# Designing a minibinder against a gamma-glutamylcyclotransferase

A proline in one of the target's loops makes a distinctive landmark, with hydrophobic side chains from the starting binder gathered around its ring. The target is a putative gamma-glutamylcyclotransferase from Insolitispirillum peregrinum, and the binder has 63 residues. Nothing here was made or tested: all structures and binding effects are computed.

Target sequence: MTPSFAIQHAGQAAQDEPLFVFGSLMDMDLLAVVLGDCQHLRHAAAVLPGYRRCCVEDEVFPIVVQDDISTVDGLLVHGLTARDLDRILFFEGPAYALLPCEVDHLDSDRRRRTPARAFFATALLSPRPQSWDYAYWQAQEKPLALNIAAETMALYGSVAASDLSGALWDGIKARAVARLSTGEGIRCAA

Starting binder: MNKYLKSAIYLAEIYEKLKDKMTEYFKANLEQLYDFFLDKFIEYLESGGSPDDDDTDVYKRGA

That proline is the target's P94, met by the binder's helix 2. Helix 1 lies against the target's A123, L124, L99 and P100, and a tail loop reaches its L164. Edits always name binder residues. Each design is compared with the working design, the best so far.

## Helix 1 and the tail

What is L18->Y, in helix 1, likely to do to binding?

Result: Likely diminish it, so leucine stays. Both side chains rest against the target's P100. The contacts don't explain the loss, though the larger, stiffer ring may fit less comfortably.

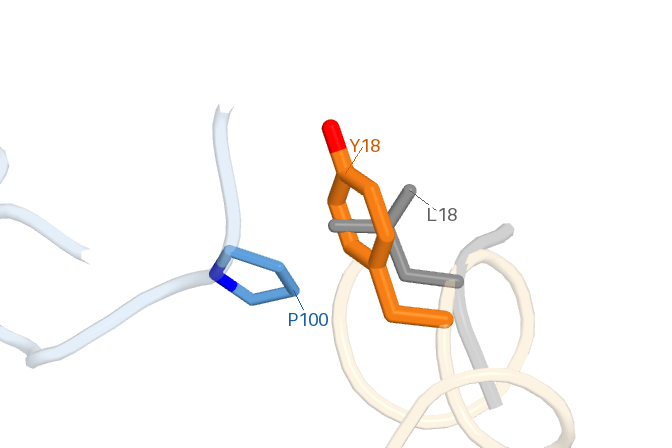
L18->Y beside the target's P100, with the old side chain gray, the new one orange and target residues blue. These views use one predicted model apiece and draw its polar contacts as dashes; the text counts only contacts that most of the models share.

Would I regret ordering Y59->E, in the tail?

Result: Probably; predicted binding gets far worse. The tyrosine lay against the target's L164, while the glutamate version has no reliable placement. A charged carboxylate is presumably a poor replacement for a ring beside leucine.

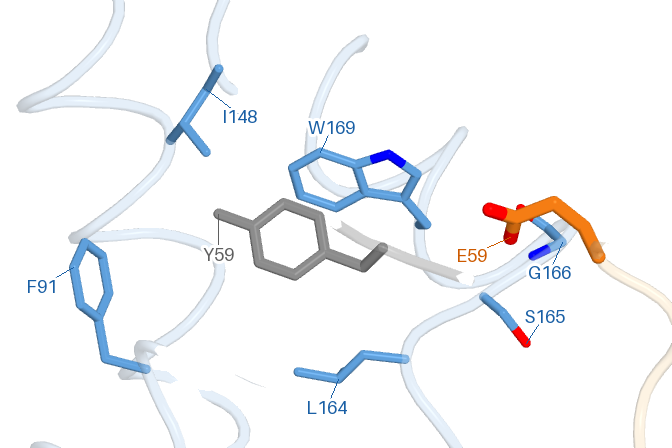
Y59->E overlaid on the earlier complex, near the target's F91, L164 and W169.

## Helix 2 and the tail

Would you expect F36->M, in helix 2, to loosen the binder's hold?

Result: No, the predicted hold is about the same. Methionine covers the target's P94 and S162 as phenylalanine did, suggesting that a flexible hydrophobic chain suffices. The binder's A63 also gains a backbone hydrogen bond to the target's S24, without evident benefit. F36 stays.

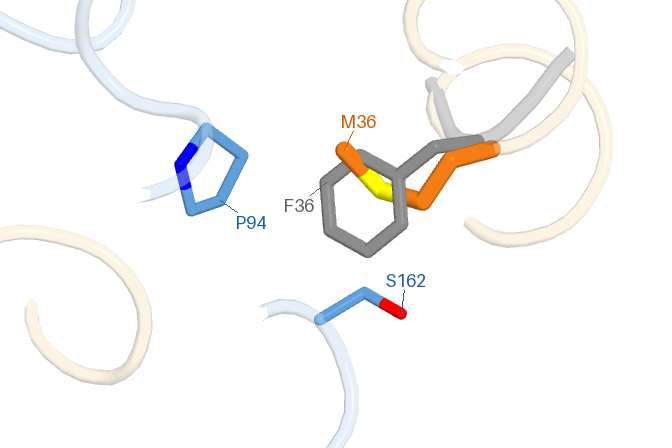
F36->M with the target's P94 and S162.

Does V58->M, in the tail, undermine what the working design does well?

Result: No, it keeps pace in the prediction. Valine touched the target's L124, and methionine finds no lasting partner, so that contact seems dispensable. The edit is not kept.

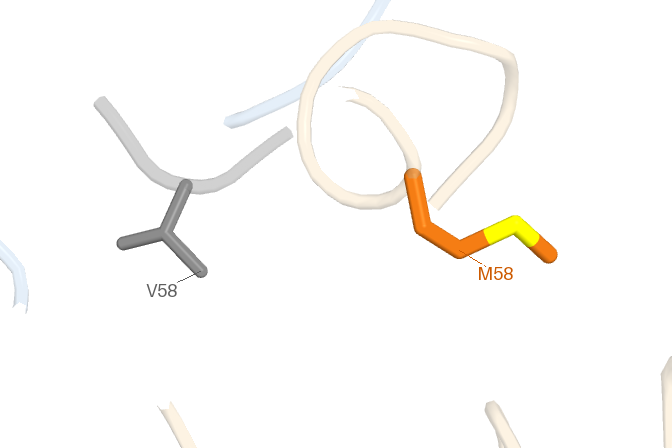
V58->M with the old binder overlaid on the new model and no target residue close enough to draw.

How should Y25->S, in helix 2, affect complex formation?

Result: It is predicted to be strongly disfavored. Tyrosine spanned the target's F5, H9 and L85. With serine the binder cannot be placed with confidence, probably because so small a side chain leaves that surface uncovered.

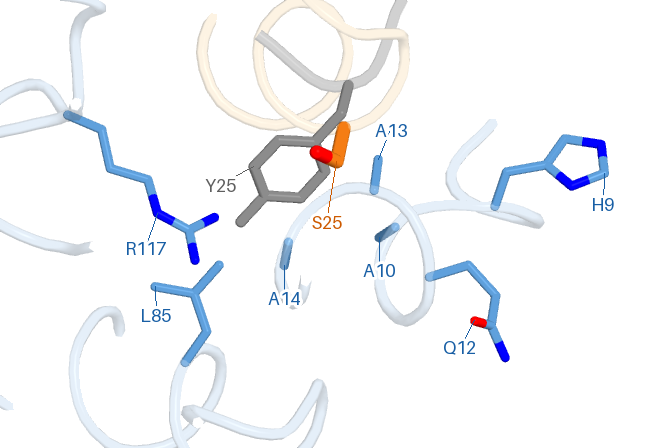
Y25->S near the target's H9, A13, L85 and R117.

What is Y59->K likely to do to binding?

Result: Likely diminish it sharply. As with glutamate, the ring against the target's L164 is gone and the binder's placement becomes uncertain. Both charges fare badly, which points to lost ring packing more than to the sign of the charge.

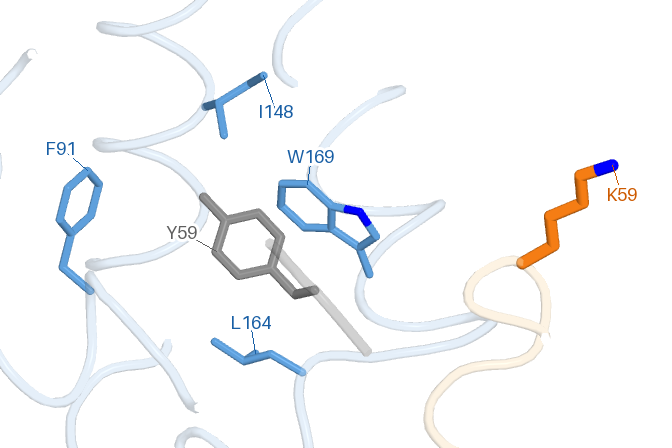
Y59->K overlaid on the earlier complex, near the target's F91, L164 and W169.

Is Q32->H, in helix 2, an order I'd regret?

Result: Not really; predicted binding hardly changes. Glutamine grazed the target's M1 and F5, and histidine grazes its M1 and T2, as befits a peripheral position. The binder's Y25 picks up the target's A10 and A13, to no clear advantage. The starting binder remains the working design.

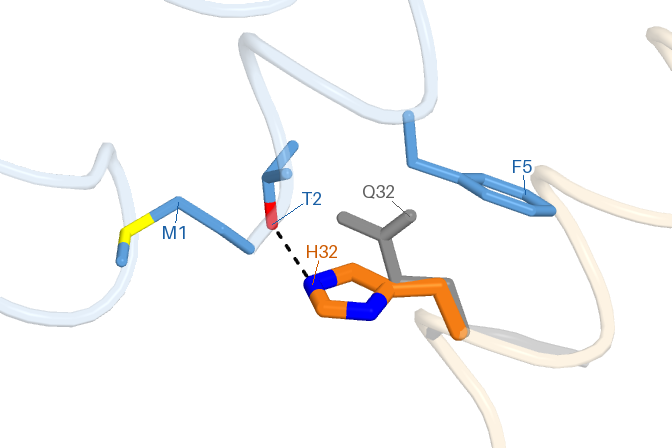
Q32->H beside the target's M1, T2 and F5.

## Around the target's strands, and the tail

Would you expect Y10->F, in helix 1, to loosen the hold?

Result: No, it is predicted to tighten it, and F10 enters the working design. Tyrosine brushed the target's L99, F120 and A121, while phenylalanine brushes only L99 and A121. No added contact explains the gain, but removing a hydroxyl may suit these nonpolar neighbors.

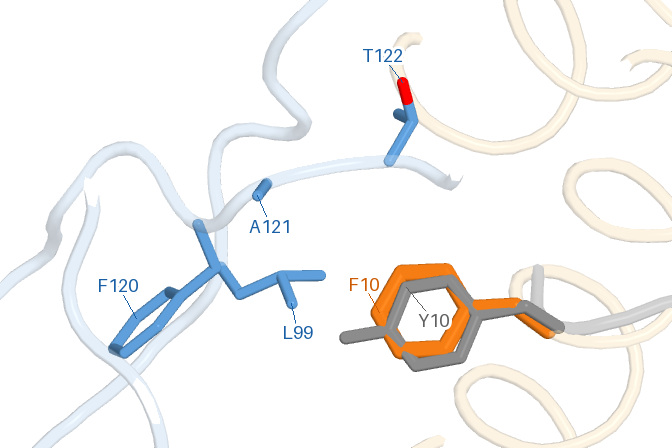
Y10->F near the target's L99, F120, A121 and T122.

Does L33->A, in helix 2, undermine the working design?

Result: Yes, severely, according to the prediction. Leucine sat against the target's P94 and A97, and the alanine version yields no trustworthy complex. A methyl group probably cannot fill the space between these compact residues and the helix.

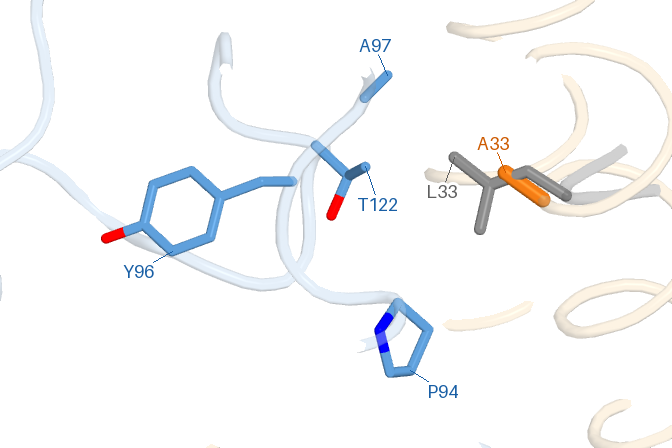
L33->A with the target's P94, Y96, A97 and T122.

What does L30->E, one helical turn away, mean for complex formation?

Result: It is predicted to be heavily disfavored. Leucine met the target's L99, and with glutamate the binder has no dependable position. Burying a charge against a hydrophobic side chain would cost it its surrounding water, a plausible cause.

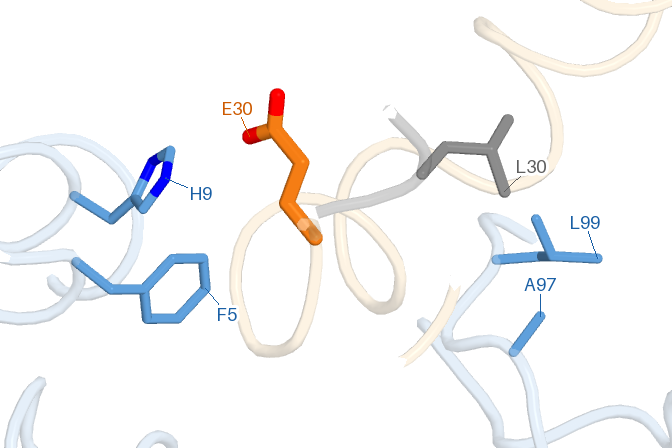
L30->E overlaid on the earlier complex, near the target's F5, A97 and L99.

What is V58->N likely to do to binding?

Result: Likely nothing. In the working design, valine no longer has a consistent target contact, and asparagine makes none either. Polarity seems to matter little here, and V58 stays.

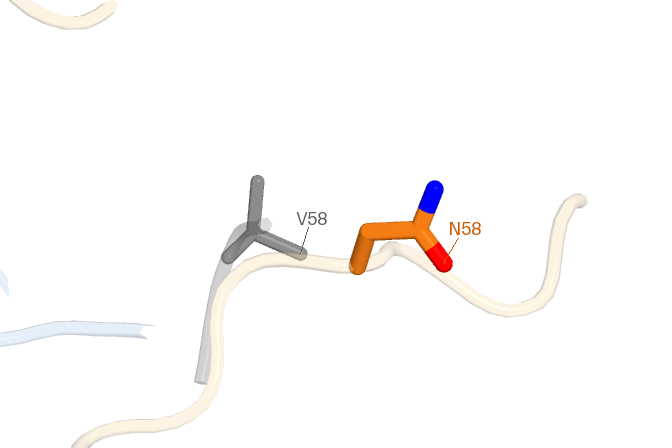
V58->N with the old binder overlaid on the new model and no target residue near enough to show.

## Along helix 2 and out to the tail

Would I regret ordering F26->E, in helix 2?

Result: No, predicted binding improves, and E26 joins F10 in the working design. Phenylalanine lay against the target's L98 and R117, whereas glutamate only skims R117. A negative charge near that arginine may help, but the binder also shifts, so the cause is uncertain. Its Y25 leaves the target's F5, and its R61 stops leaning on the target's L164.

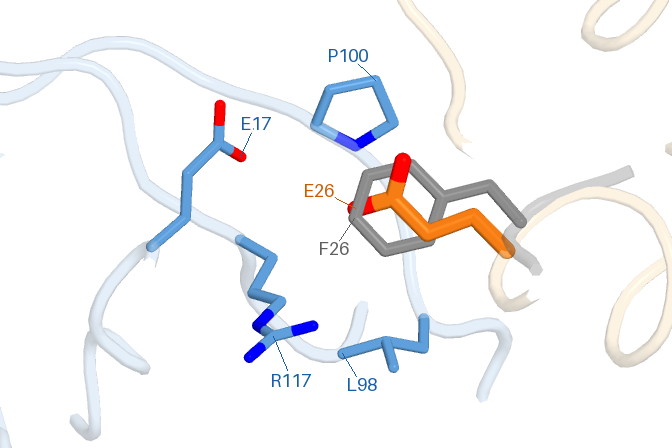
F26->E near the target's E17, L98, P100 and R117.

With E26 in place, would you expect V58->N to loosen the hold?

Result: No, the predicted hold is again about the same. Neither side chain settles on the target. The binder moves and its K3 gains a hydrogen bond to the target's S126, but the edit is not adopted.

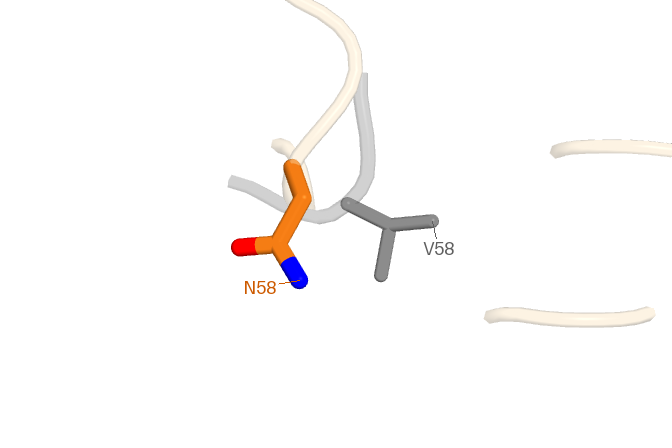
V58->N in the E26 design, with no target residue close enough to draw.

Does L38->P, in helix 2, undermine the working design?

Result: Yes, the prediction is far worse. Neither residue holds on to the target, so the damage is probably structural: proline lacks the backbone NH that a helix needs. The binder shifts and its L30 loses the target's L99. New contacts from its K3, F10 and R61 to the target's S126, T122 and L164, respectively, do not compensate.

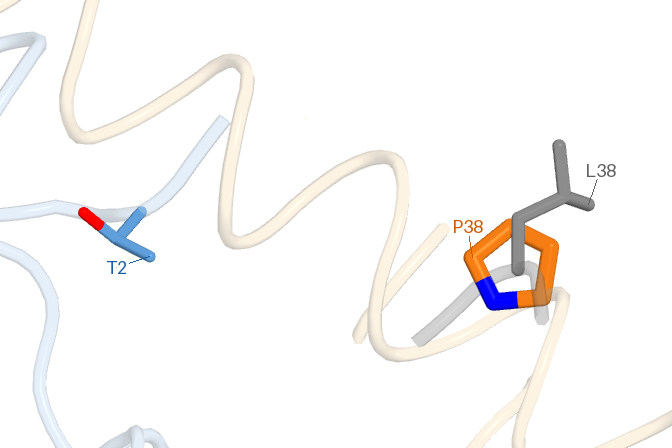
L38->P with the target's T2.

How should Y59->L affect complex formation?

Result: It is predicted to be disfavored. Tyrosine now rests on the target's L124, but leucine finds no stable contact. The binder shifts, and its F37 comes off the target's P94. Hydrophobicity alone is apparently not enough here.

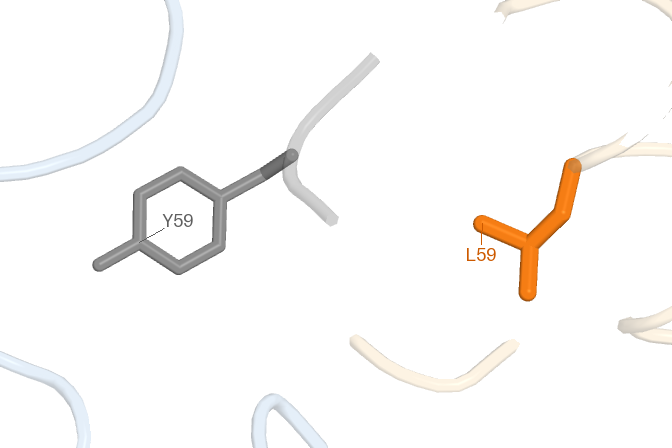
Y59->L with the old binder overlaid on the new model and no target residue within drawing range.

What is Y59->F likely to do to binding?

Result: Likely diminish it, so tyrosine stays. Phenylalanine keeps the target's L124 and adds its P94 and S165, so the contacts don't account for the decline. Taken together, the variants suggest that tyrosine's ring and hydroxyl both matter.

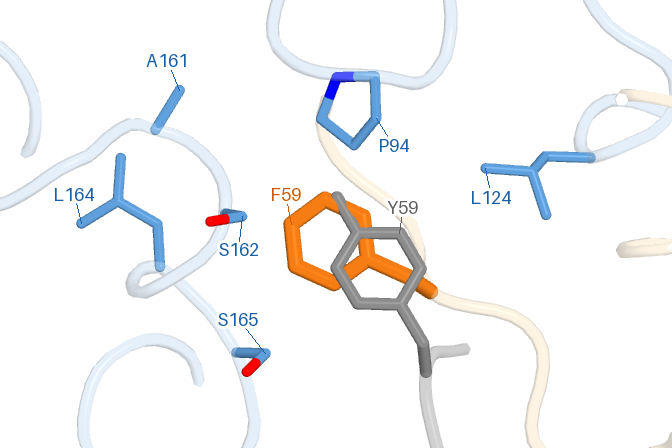
Y59->F among the target's P94, L124, L164 and S165.

## The middle of helix 1

Is I14->Q something I'd regret ordering?

Result: No, predicted binding improves, and Q14 joins F10 and E26. Glutamine lies against the target's L99 as isoleucine did, but the binder shifts and its F10 now sits firmly on L99 too. Losing isoleucine's branch near the backbone may give the ring room to settle.

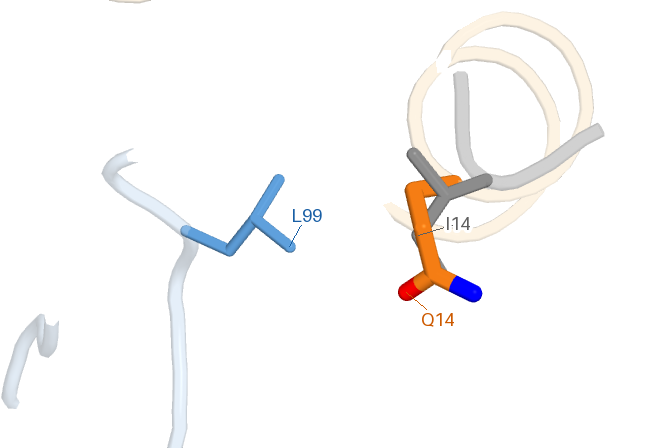
I14->Q beside the target's L99.

Would you expect L11->I to loosen the hold?

Result: No, the predicted hold is essentially unchanged. Leucine only grazed the target's A97, and isoleucine has no persistent contact, so the position seems to add little directly. The binder's F37 also loses the target's P94, with no apparent cost. L11 stays.

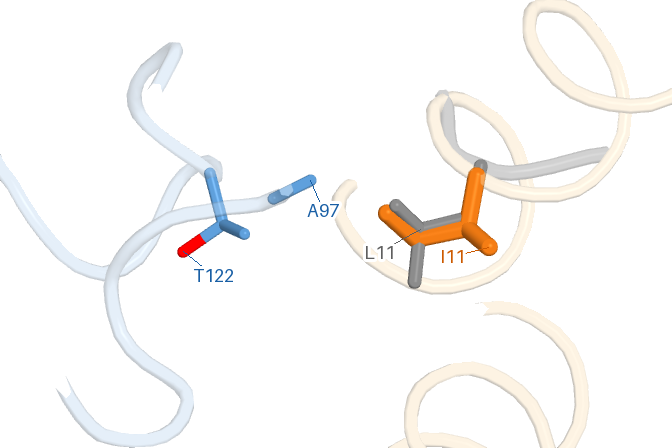
L11->I near the target's A97 and T122.

## The whole interface

The best design carries Y10->F + I14->Q + F26->E. It is predicted to bind far better than the start, with a confidently modelled interface in which the binder's E26 forms a salt bridge with the target's R117.

Final binder: MNKYLKSAIFLAEQYEKLKDKMTEYEKANLEQLYDFFLDKFIEYLESGGSPDDDDTDVYKRGA

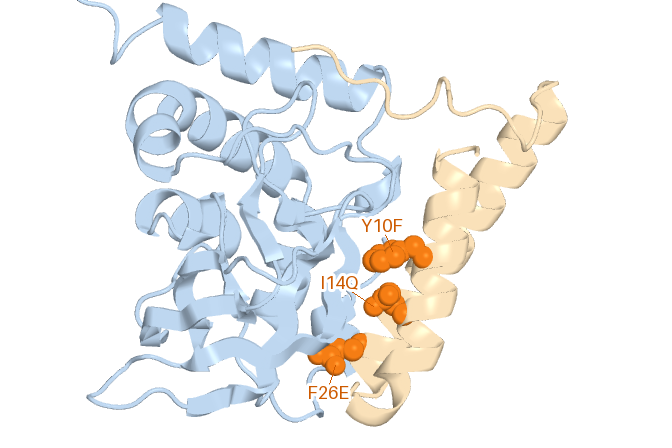
The final complex, with the target pale blue, the binder pale orange and the changed side chains as orange spheres.

What does this target want? The predictions favor substantial nonpolar surfaces along the binder's helix 2: Y25 on the target's L85 and L89, L30 on its L99, and L33 on its P94 and A97. The binder's F36 and F37 also cover the target's P94, and methionine can stand in at 36. Glutamate is preferred to phenylalanine at 26, facing the target's arginine.

On helix 1, they favor F10, Q14 and L18 around the target's L99 and P100. The binder's S7, never varied, hydrogen bonds to the backbone of the target's A123. In the tail, tyrosine beats every replacement tried at 59 and ends up against the target's P94, L124 and S165. Binder positions 11, 32 and 58 tolerate the changes tried.

The predictions argue against small side chains at binder positions 25 and 33, glutamate at 30, either charge at 59, tyrosine at 18, and proline at 38 within the helix.